Interviewer: The binder covers a helix and a neighboring strand near the C-terminus of its target, an Enterobacterales enzyme involved in extracellular polysaccharide biosynthesis.

The target sequence is: MTYPHQPDHITLVITHGVQRDKLTEYEHWLEKLMADAAGFAGYQSVKILRPVHGETIYTVLVRFDNIDNLYQWIQSGQRESREKALASLLSGQEYIELRTQA

The starting minibinder, 69 residues long, is: SERARRRLRRAVEFFVELARSKNYTDEEAKNQIYKFEGSDGNIFVFSAADALRVKNEEDLDRFVDRLLQ

How do they meet?

Designer: All structures and binding outcomes here are predictions from a modeled interface, not measurements. The binder's first helix lies across a hydrophobic patch that includes target Ile67, Leu70, Tyr71, Ile74, Ile96 and Leu98, with acidic residues around the rim. Its first strand pairs, backbone to backbone, with the target strand running from Tyr95 to Thr100.

Interviewer: Each design mutates the template, meaning the best binder so far. What does Arg10Lys + Phe14Tyr do?

Designer: It ranks far worse, so the starting design stays. In the template's first helix, Arg10 forms a salt bridge with target Asp68, and Phe14 sits among target Leu12, Leu70, Tyr71, Ile74 and Leu98. The mutant cannot be placed reliably. Burying a tyrosine hydroxyl in that greasy pocket may be costly, but its effect is inseparable from the lysine's.

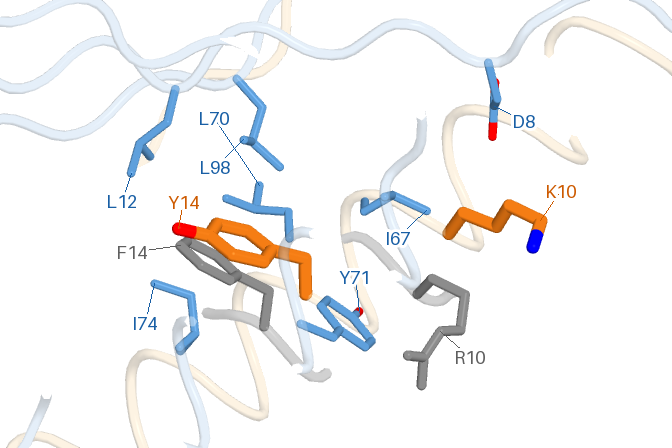
Phe14Tyr + Arg10Lys, with old side chains gray and new ones orange, near target residues in blue, including Ile67, Tyr71 and Leu98. Here and below, any dashes link polar atoms that lie close in one sampled model; a bond that most other predictions lack is treated as absent in the text.

Interviewer: What about Tyr34Phe + Glu37Thr, in the first strand?

Designer: It is predicted to bind more tightly and becomes the template. Either ring at binder position 34 rests against target Ile96. Binder Glu37 puts a negative charge beside target Glu97, whereas threonine hydrogen-bonds to that residue and keeps the backbone pairing. Relief of repulsion is a plausible reason, though neither mutation is tested alone.

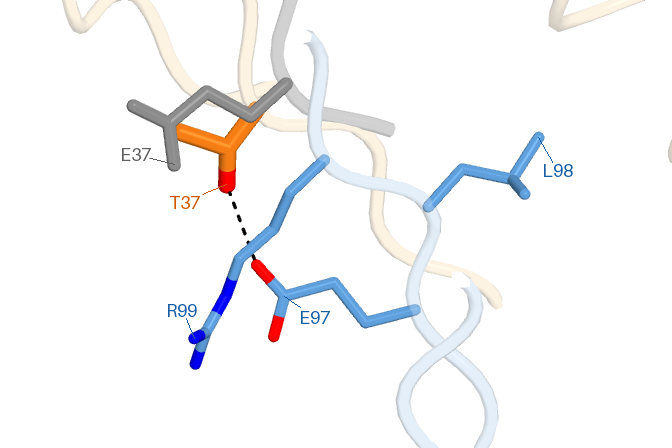
Glu37Thr beside target Glu97, Leu98 and Arg99.

Interviewer: And Phe15Glu + Lys22Leu + Glu28Leu + Lys35Met?

Designer: That is a large predicted loss, with no dependable bound structure. In the template, Phe15 covers target Ile96 and Leu98, Lys22 pairs with target Glu83 and Glu94, Glu28 makes a backbone hydrogen bond to target Gln93, and Lys35 lies against target Glu97. Putting a charge on the hydrophobic patch and removing salt bridges could both hurt.

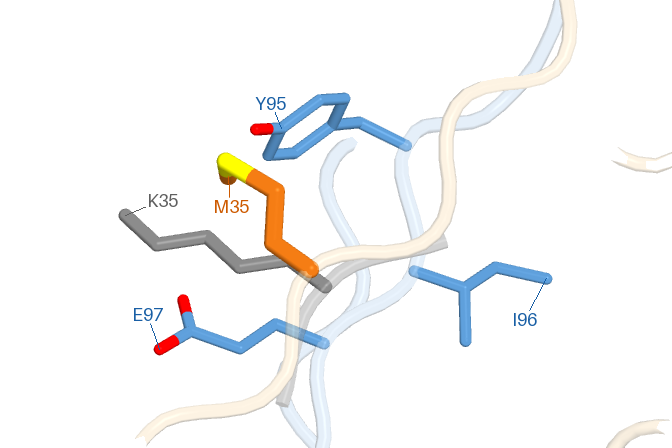
Lys35Met, with the variant laid onto the template's pose, near target Tyr95, Ile96 and Glu97.

Interviewer: How does Lys35Asn fare alone?

Designer: It is a poorer predicted binder. The asparagine keeps the backbone bonds to target Ile96 and Leu98, still touches target Glu97, and adds a hydrogen bond to target Tyr95. Those contacts don't explain the loss, although giving up a positive charge near a glutamate may matter.

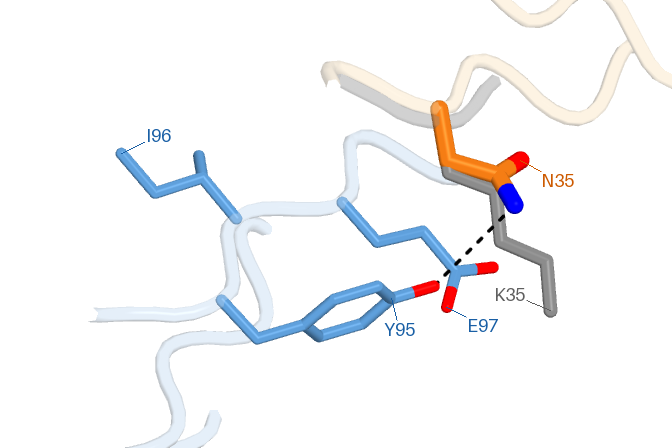
Lys35Asn alongside target Tyr95, Ile96 and Glu97.

Interviewer: What happens with Phe14Leu?

Designer: It outperforms the template in silico and is carried forward. Leucine gives up the ring's contact with target Ile67 but still meets target Leu70, Tyr71, Ile74 and Leu98. Farther along the helix, binder Glu17 now reaches target Gln75, and binder Leu18 reaches target Ile74. A smaller hydrophobic side chain may let the helices settle together more closely.

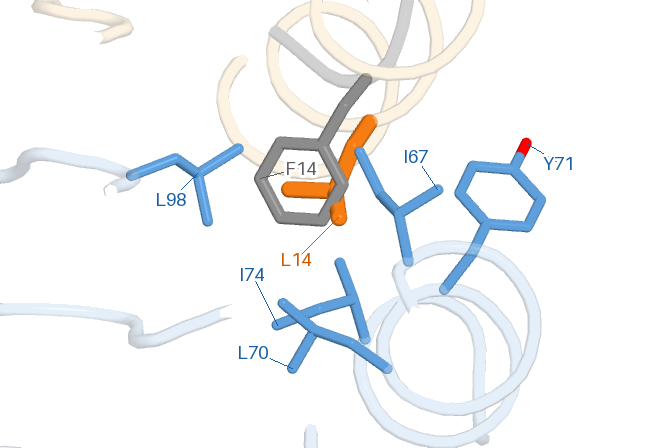
Phe14Leu among target Ile67, Leu70, Tyr71, Ile74 and Leu98.

Interviewer: And Gln32Arg, in the loop before the strand?

Designer: It ranks about the same, so glutamine stays. The hydrogen bond from this position moves from the backbone of target Glu94 to that of Gly92. Binder Tyr24 gains a bond to target Glu94, while binder Glu28 loses its bond to target Gln93, which suggests a roughly even trade.

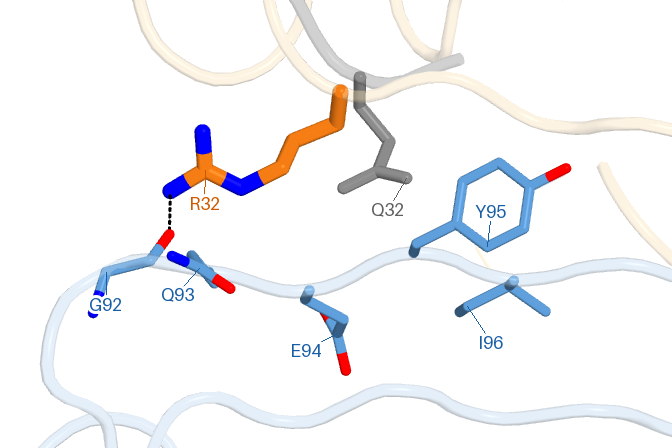
Gln32Arg beside the target segment from Gly92 to Ile96.

Interviewer: What comes of Ala11Ile + Phe15Ile + Ser21Trp + Lys35Leu?

Designer: It is predicted to bind far more weakly, and its placement is uncertain. In the template, Ala11 grazes target Ile67 and Leu98, and Ser21 hydrogen-bonds to target Arg79. Enlarging both might crowd the interface. The binder also loses the Phe15 ring and the charge of Lys35, so no single cause stands out.

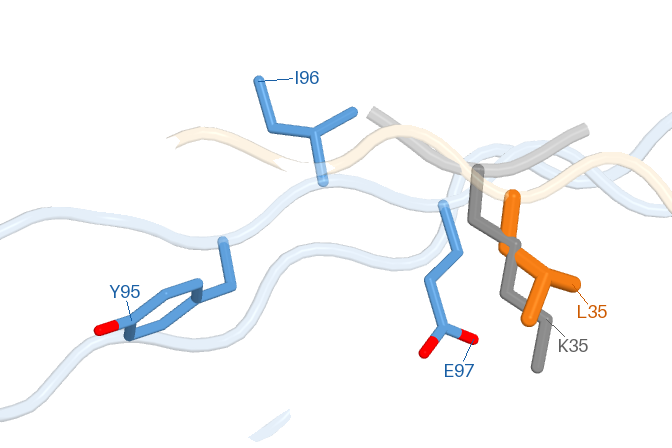
Lys35Leu near target Tyr95, Ile96 and Glu97.

Interviewer: How about Arg7Glu + Arg10Met + Glu17Asp + Asn31Asp?

Designer: It underperforms by a wide margin in silico. The salt bridges from binder Arg7 to target Asp8 and from binder Arg10 to target Asp68 disappear, although methionine still touches target Ile67. Binder Asp17 hydrogen-bonds to target Tyr71 but falls short of target Gln75, and position 31 remains peripheral. The combined shift toward negative charge probably suits this acidic surface poorly.

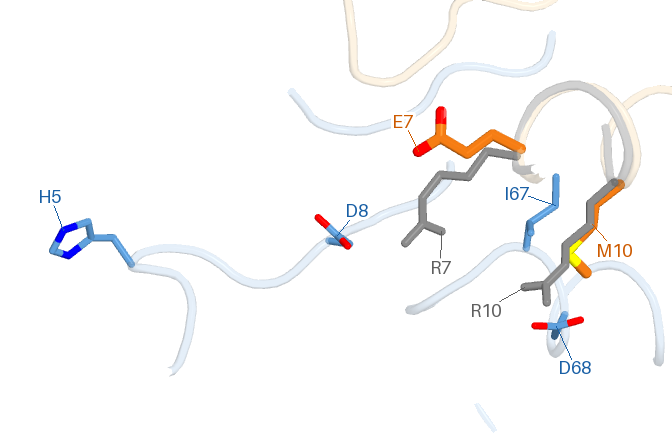
Arg10Met + Arg7Glu with target His5, Asp8, Ile67 and Asp68.

Interviewer: What does Arg7Pro + Leu18Asn give?

Designer: A predicted loss. Proline drops the salt bridge to target Asp8 and may strain the helix. Binder Asn18 hydrogen-bonds to target Glu94 and stays against target Ile96, but loses leucine's contact with target Ile74. The backbone bond between binder Lys35 and target Ile96 also goes, so the disturbance seems to reach the strand.

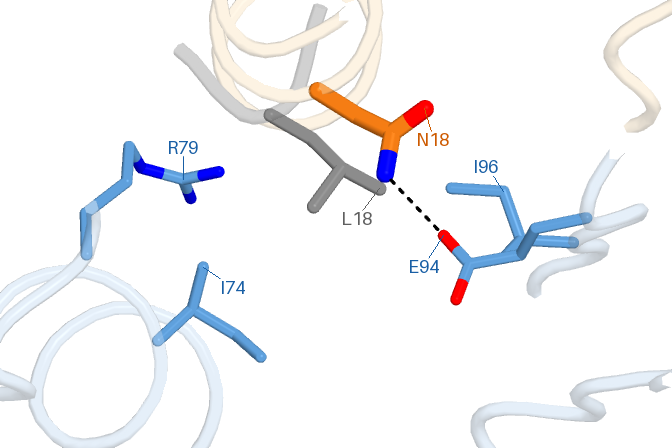
Leu18Asn amid target Ile74, Arg79, Glu94 and Ile96.

Interviewer: And Arg7Glu + Ser21Thr + Asn31Arg + Lys35Arg?

Designer: This design ranks better, and all four mutations enter the template. Binder Arg35 keeps the backbone pairing, adds a salt bridge to target Glu97 and leans on target Tyr95. Binder Thr21 preserves serine's hydrogen bond to target Arg79, and Arg31 only skims target Gln93. Binder Glu7 swaps a salt bridge for a like charge near target Asp8, which the combination tolerates. Arg35 looks the likeliest contributor, but it is not isolated.

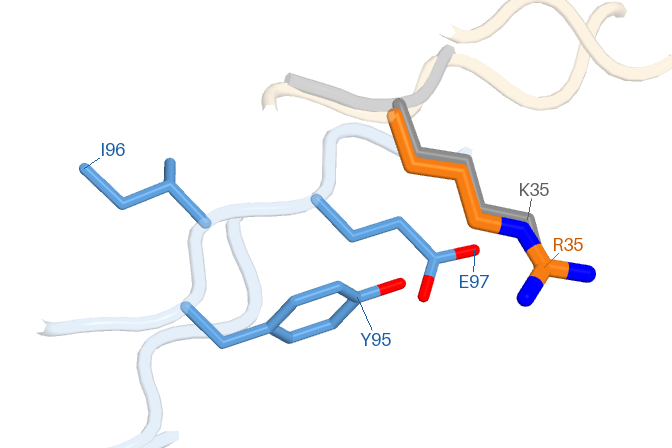
Lys35Arg next to target Tyr95, Ile96 and Glu97.

Interviewer: What about Asn23Gly + Asp61Glu?

Designer: Predicted binding is essentially unchanged, and neither is kept. Binder position 23 is in a loop and position 61 is in the fourth helix, and neither engages the target consistently before or after.

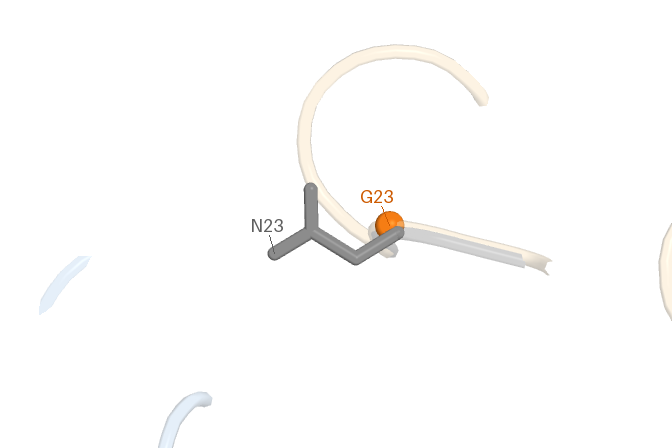
Asn23Gly, with no target residue close enough to draw.

Interviewer: How does Lys22Arg + Arg31Asn + Arg35Lys + Thr37Glu compare?

Designer: It is predicted to bind more weakly. Binder Arg22 keeps the salt bridges to target Glu83 and Glu94 and adds contact with target Leu86, while position 31 stays marginal. However, binder Lys35 lacks arginine's salt bridge to target Glu97, and Glu37 returns a negative charge beside that same residue. I infer that the poorer match there outweighs any added packing.

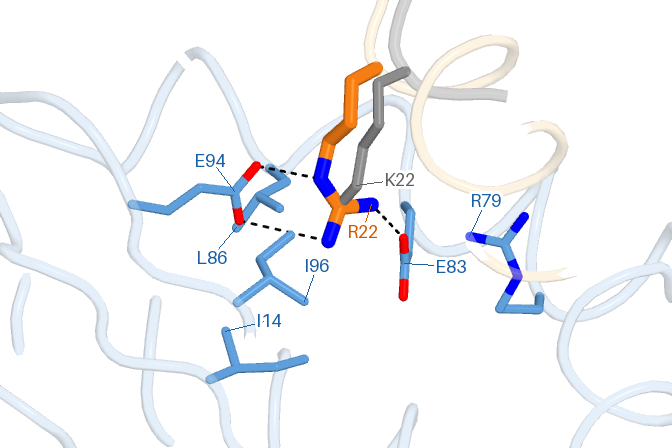
Lys22Arg with target residues including Arg79, Glu83, Leu86 and Glu94.

Interviewer: And Ile33Pro?

Designer: It ranks level with the template, which stays. At the start of the binder strand, either residue only brushes target Tyr95 and Ile96. Proline cannot donate a backbone hydrogen bond, but the pairing with the target lies farther along, which may explain the tolerance.

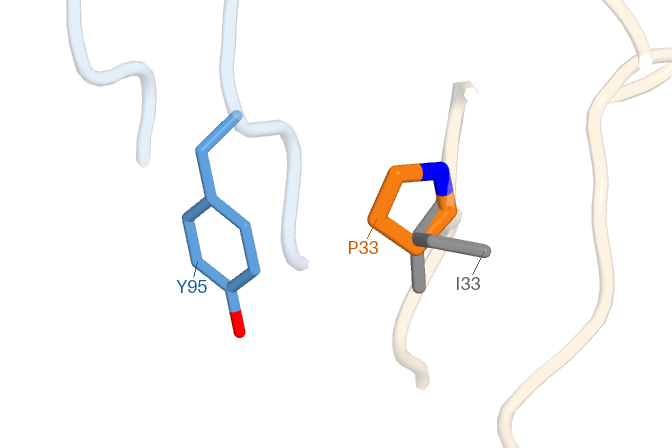
Ile33Pro near target Tyr95.

Interviewer: What happens with Arg10Gln + Phe15Tyr + Phe34Val + Arg35Ile?

Designer: It is a far poorer predicted binder, without a trustworthy model of the complex. It removes the arginines that pair with target Asp68 and Glu97. It also alters both binder rings over target Ile96, adding a hydroxyl to one and replacing the other with a small branched side chain. Any of these could contribute.

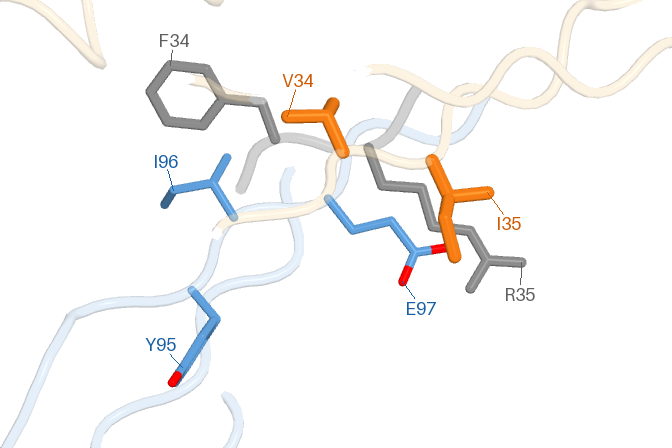
Arg35Ile + Phe34Val beside target Tyr95, Ile96 and Glu97.

Interviewer: And Glu13Val + Thr37Ile + Gly38Ala + Val64Ala?

Designer: It performs about equally in silico and is not adopted. Binder Ile37 loses the hydrogen bond to target Glu97 but lies against target Glu97 and Arg99 with its backbone pairing intact. Binder Val13 gains packing with target Tyr71, Ala38 loses a backbone bond to target Thr100, and position 64 stays out of the interface. Avoiding a negative charge at position 37 may matter more than having a hydroxyl, though compensation is possible.

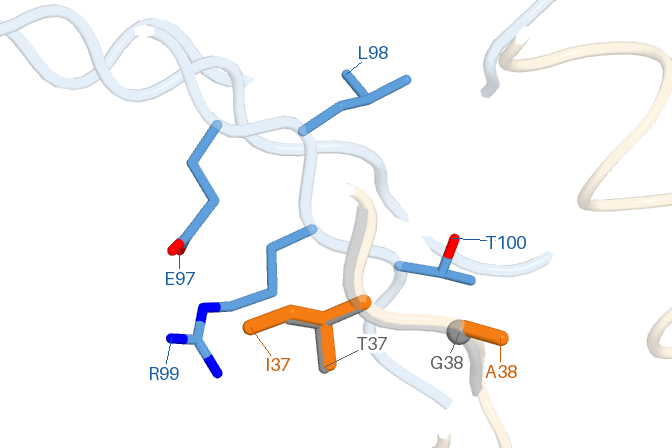
Thr37Ile + Gly38Ala along target Glu97, Leu98, Arg99 and Thr100.

Interviewer: What does Arg10Leu do by itself?

Designer: It ranks worse. Leucine keeps the contact with target Ile67 but loses both target Tyr71 and the salt bridge to target Asp68. Arginine seems suited to this edge of the patch because it offers a long stem for packing and a charged tip for the acid.

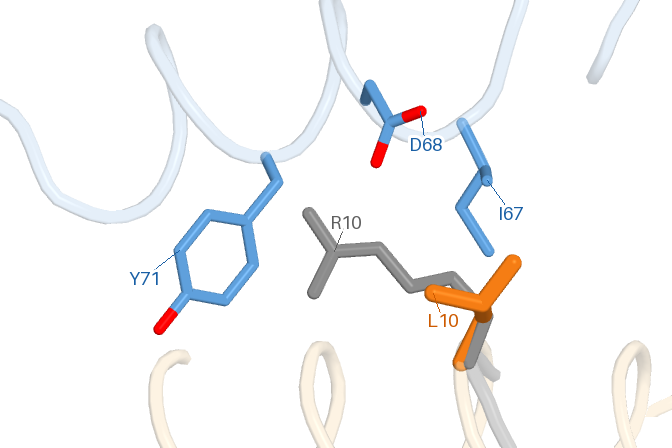
Arg10Leu with target Ile67, Asp68 and Tyr71.

Interviewer: How about Glu7Asp + Phe34Pro?

Designer: The predicted loss is large. Binder Asp7 has no lasting target contact, where glutamate sits near target Asp8. Binder Pro34 hardly reaches target Ile96, which phenylalanine covers. I suspect the proline, since it removes that packing and could distort the strand just before its paired stretch, but the two mutations come together.

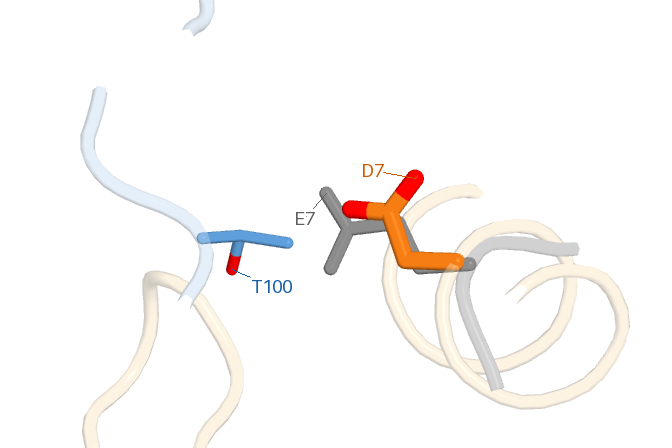
Glu7Asp, with target Thr100 drawn.

Interviewer: And Gly38Ala alone?

Designer: There is no appreciable predicted change, so glycine stays. Its backbone hydrogen bond to target Thr100 gives way to a glancing contact, suggesting that this bond contributes little.

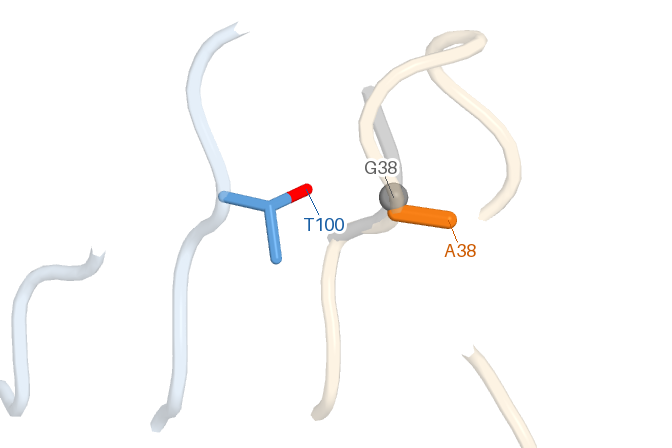
Gly38Ala beside target Thr100.

Interviewer: What about Ile33Pro + Arg62Ala?

Designer: It ranks much like the template and is not kept. Binder Pro33 skims target Gln93 and Ile96, remaining as marginal as isoleucine. Position 62, in the binder's fourth helix, has no persistent target contact with either side chain.

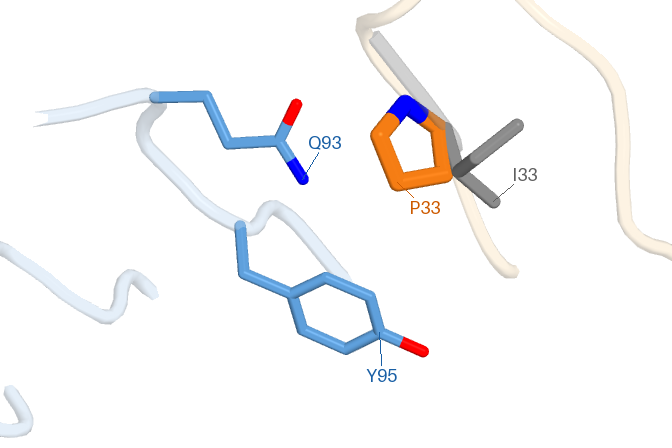
Ile33Pro near target Gln93 and Tyr95.

Interviewer: Which design is best overall?

Designer: The one carrying Arg7Glu + Phe14Leu + Ser21Thr + Asn31Arg + Tyr34Phe + Lys35Arg + Glu37Thr. It ranks far better than the start, and its interface is predicted with confidence.

Its sequence is: SERARRELRRAVELFVELARTKNYTDEEAKRQIFRFTGSDGNIFVFSAADALRVKNEEDLDRFVDRLLQ

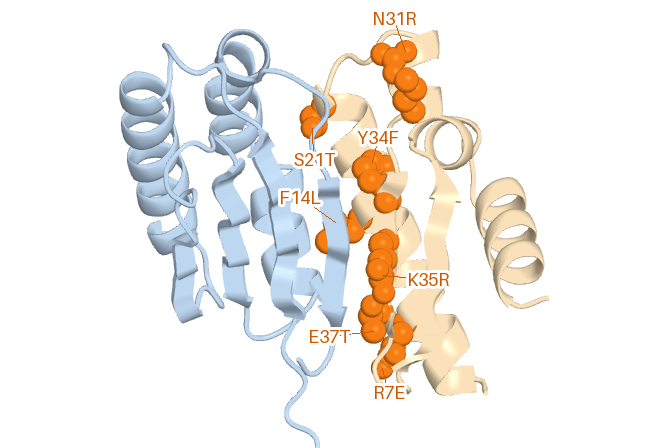
The whole final complex, with the target pale blue, the binder pale orange and side chains that differ from the start as orange spheres.

Interviewer: So what does this target want from a binder?

Designer: The predictions favor a hydrophobic center with complementary charges around it. At binder position 14, leucine suits the pocket around target Leu70, Tyr71 and Ile74 better than phenylalanine, the only gain traced to a single mutation. Binder Phe15, Leu18, Phe34 and Phe36 supply nonpolar cover for target Ile96 and Leu98. At the rim, binder Arg10 pairs with target Asp68 and Lys22 with target Glu83 and Glu94, while a small hydroxyl side chain at position 21 meets target Arg79.

Along the strand, they favor intact backbone pairing through binder positions 35 and 37, with side chains that suit target Glu97: arginine at 35, and an uncharged residue such as threonine at 37. They disfavor leucine at 10 and asparagine at 35. On the less direct evidence of combined mutations, they also argue against polar groups at 14, 15 and 18, an acid at 37 and proline at 34.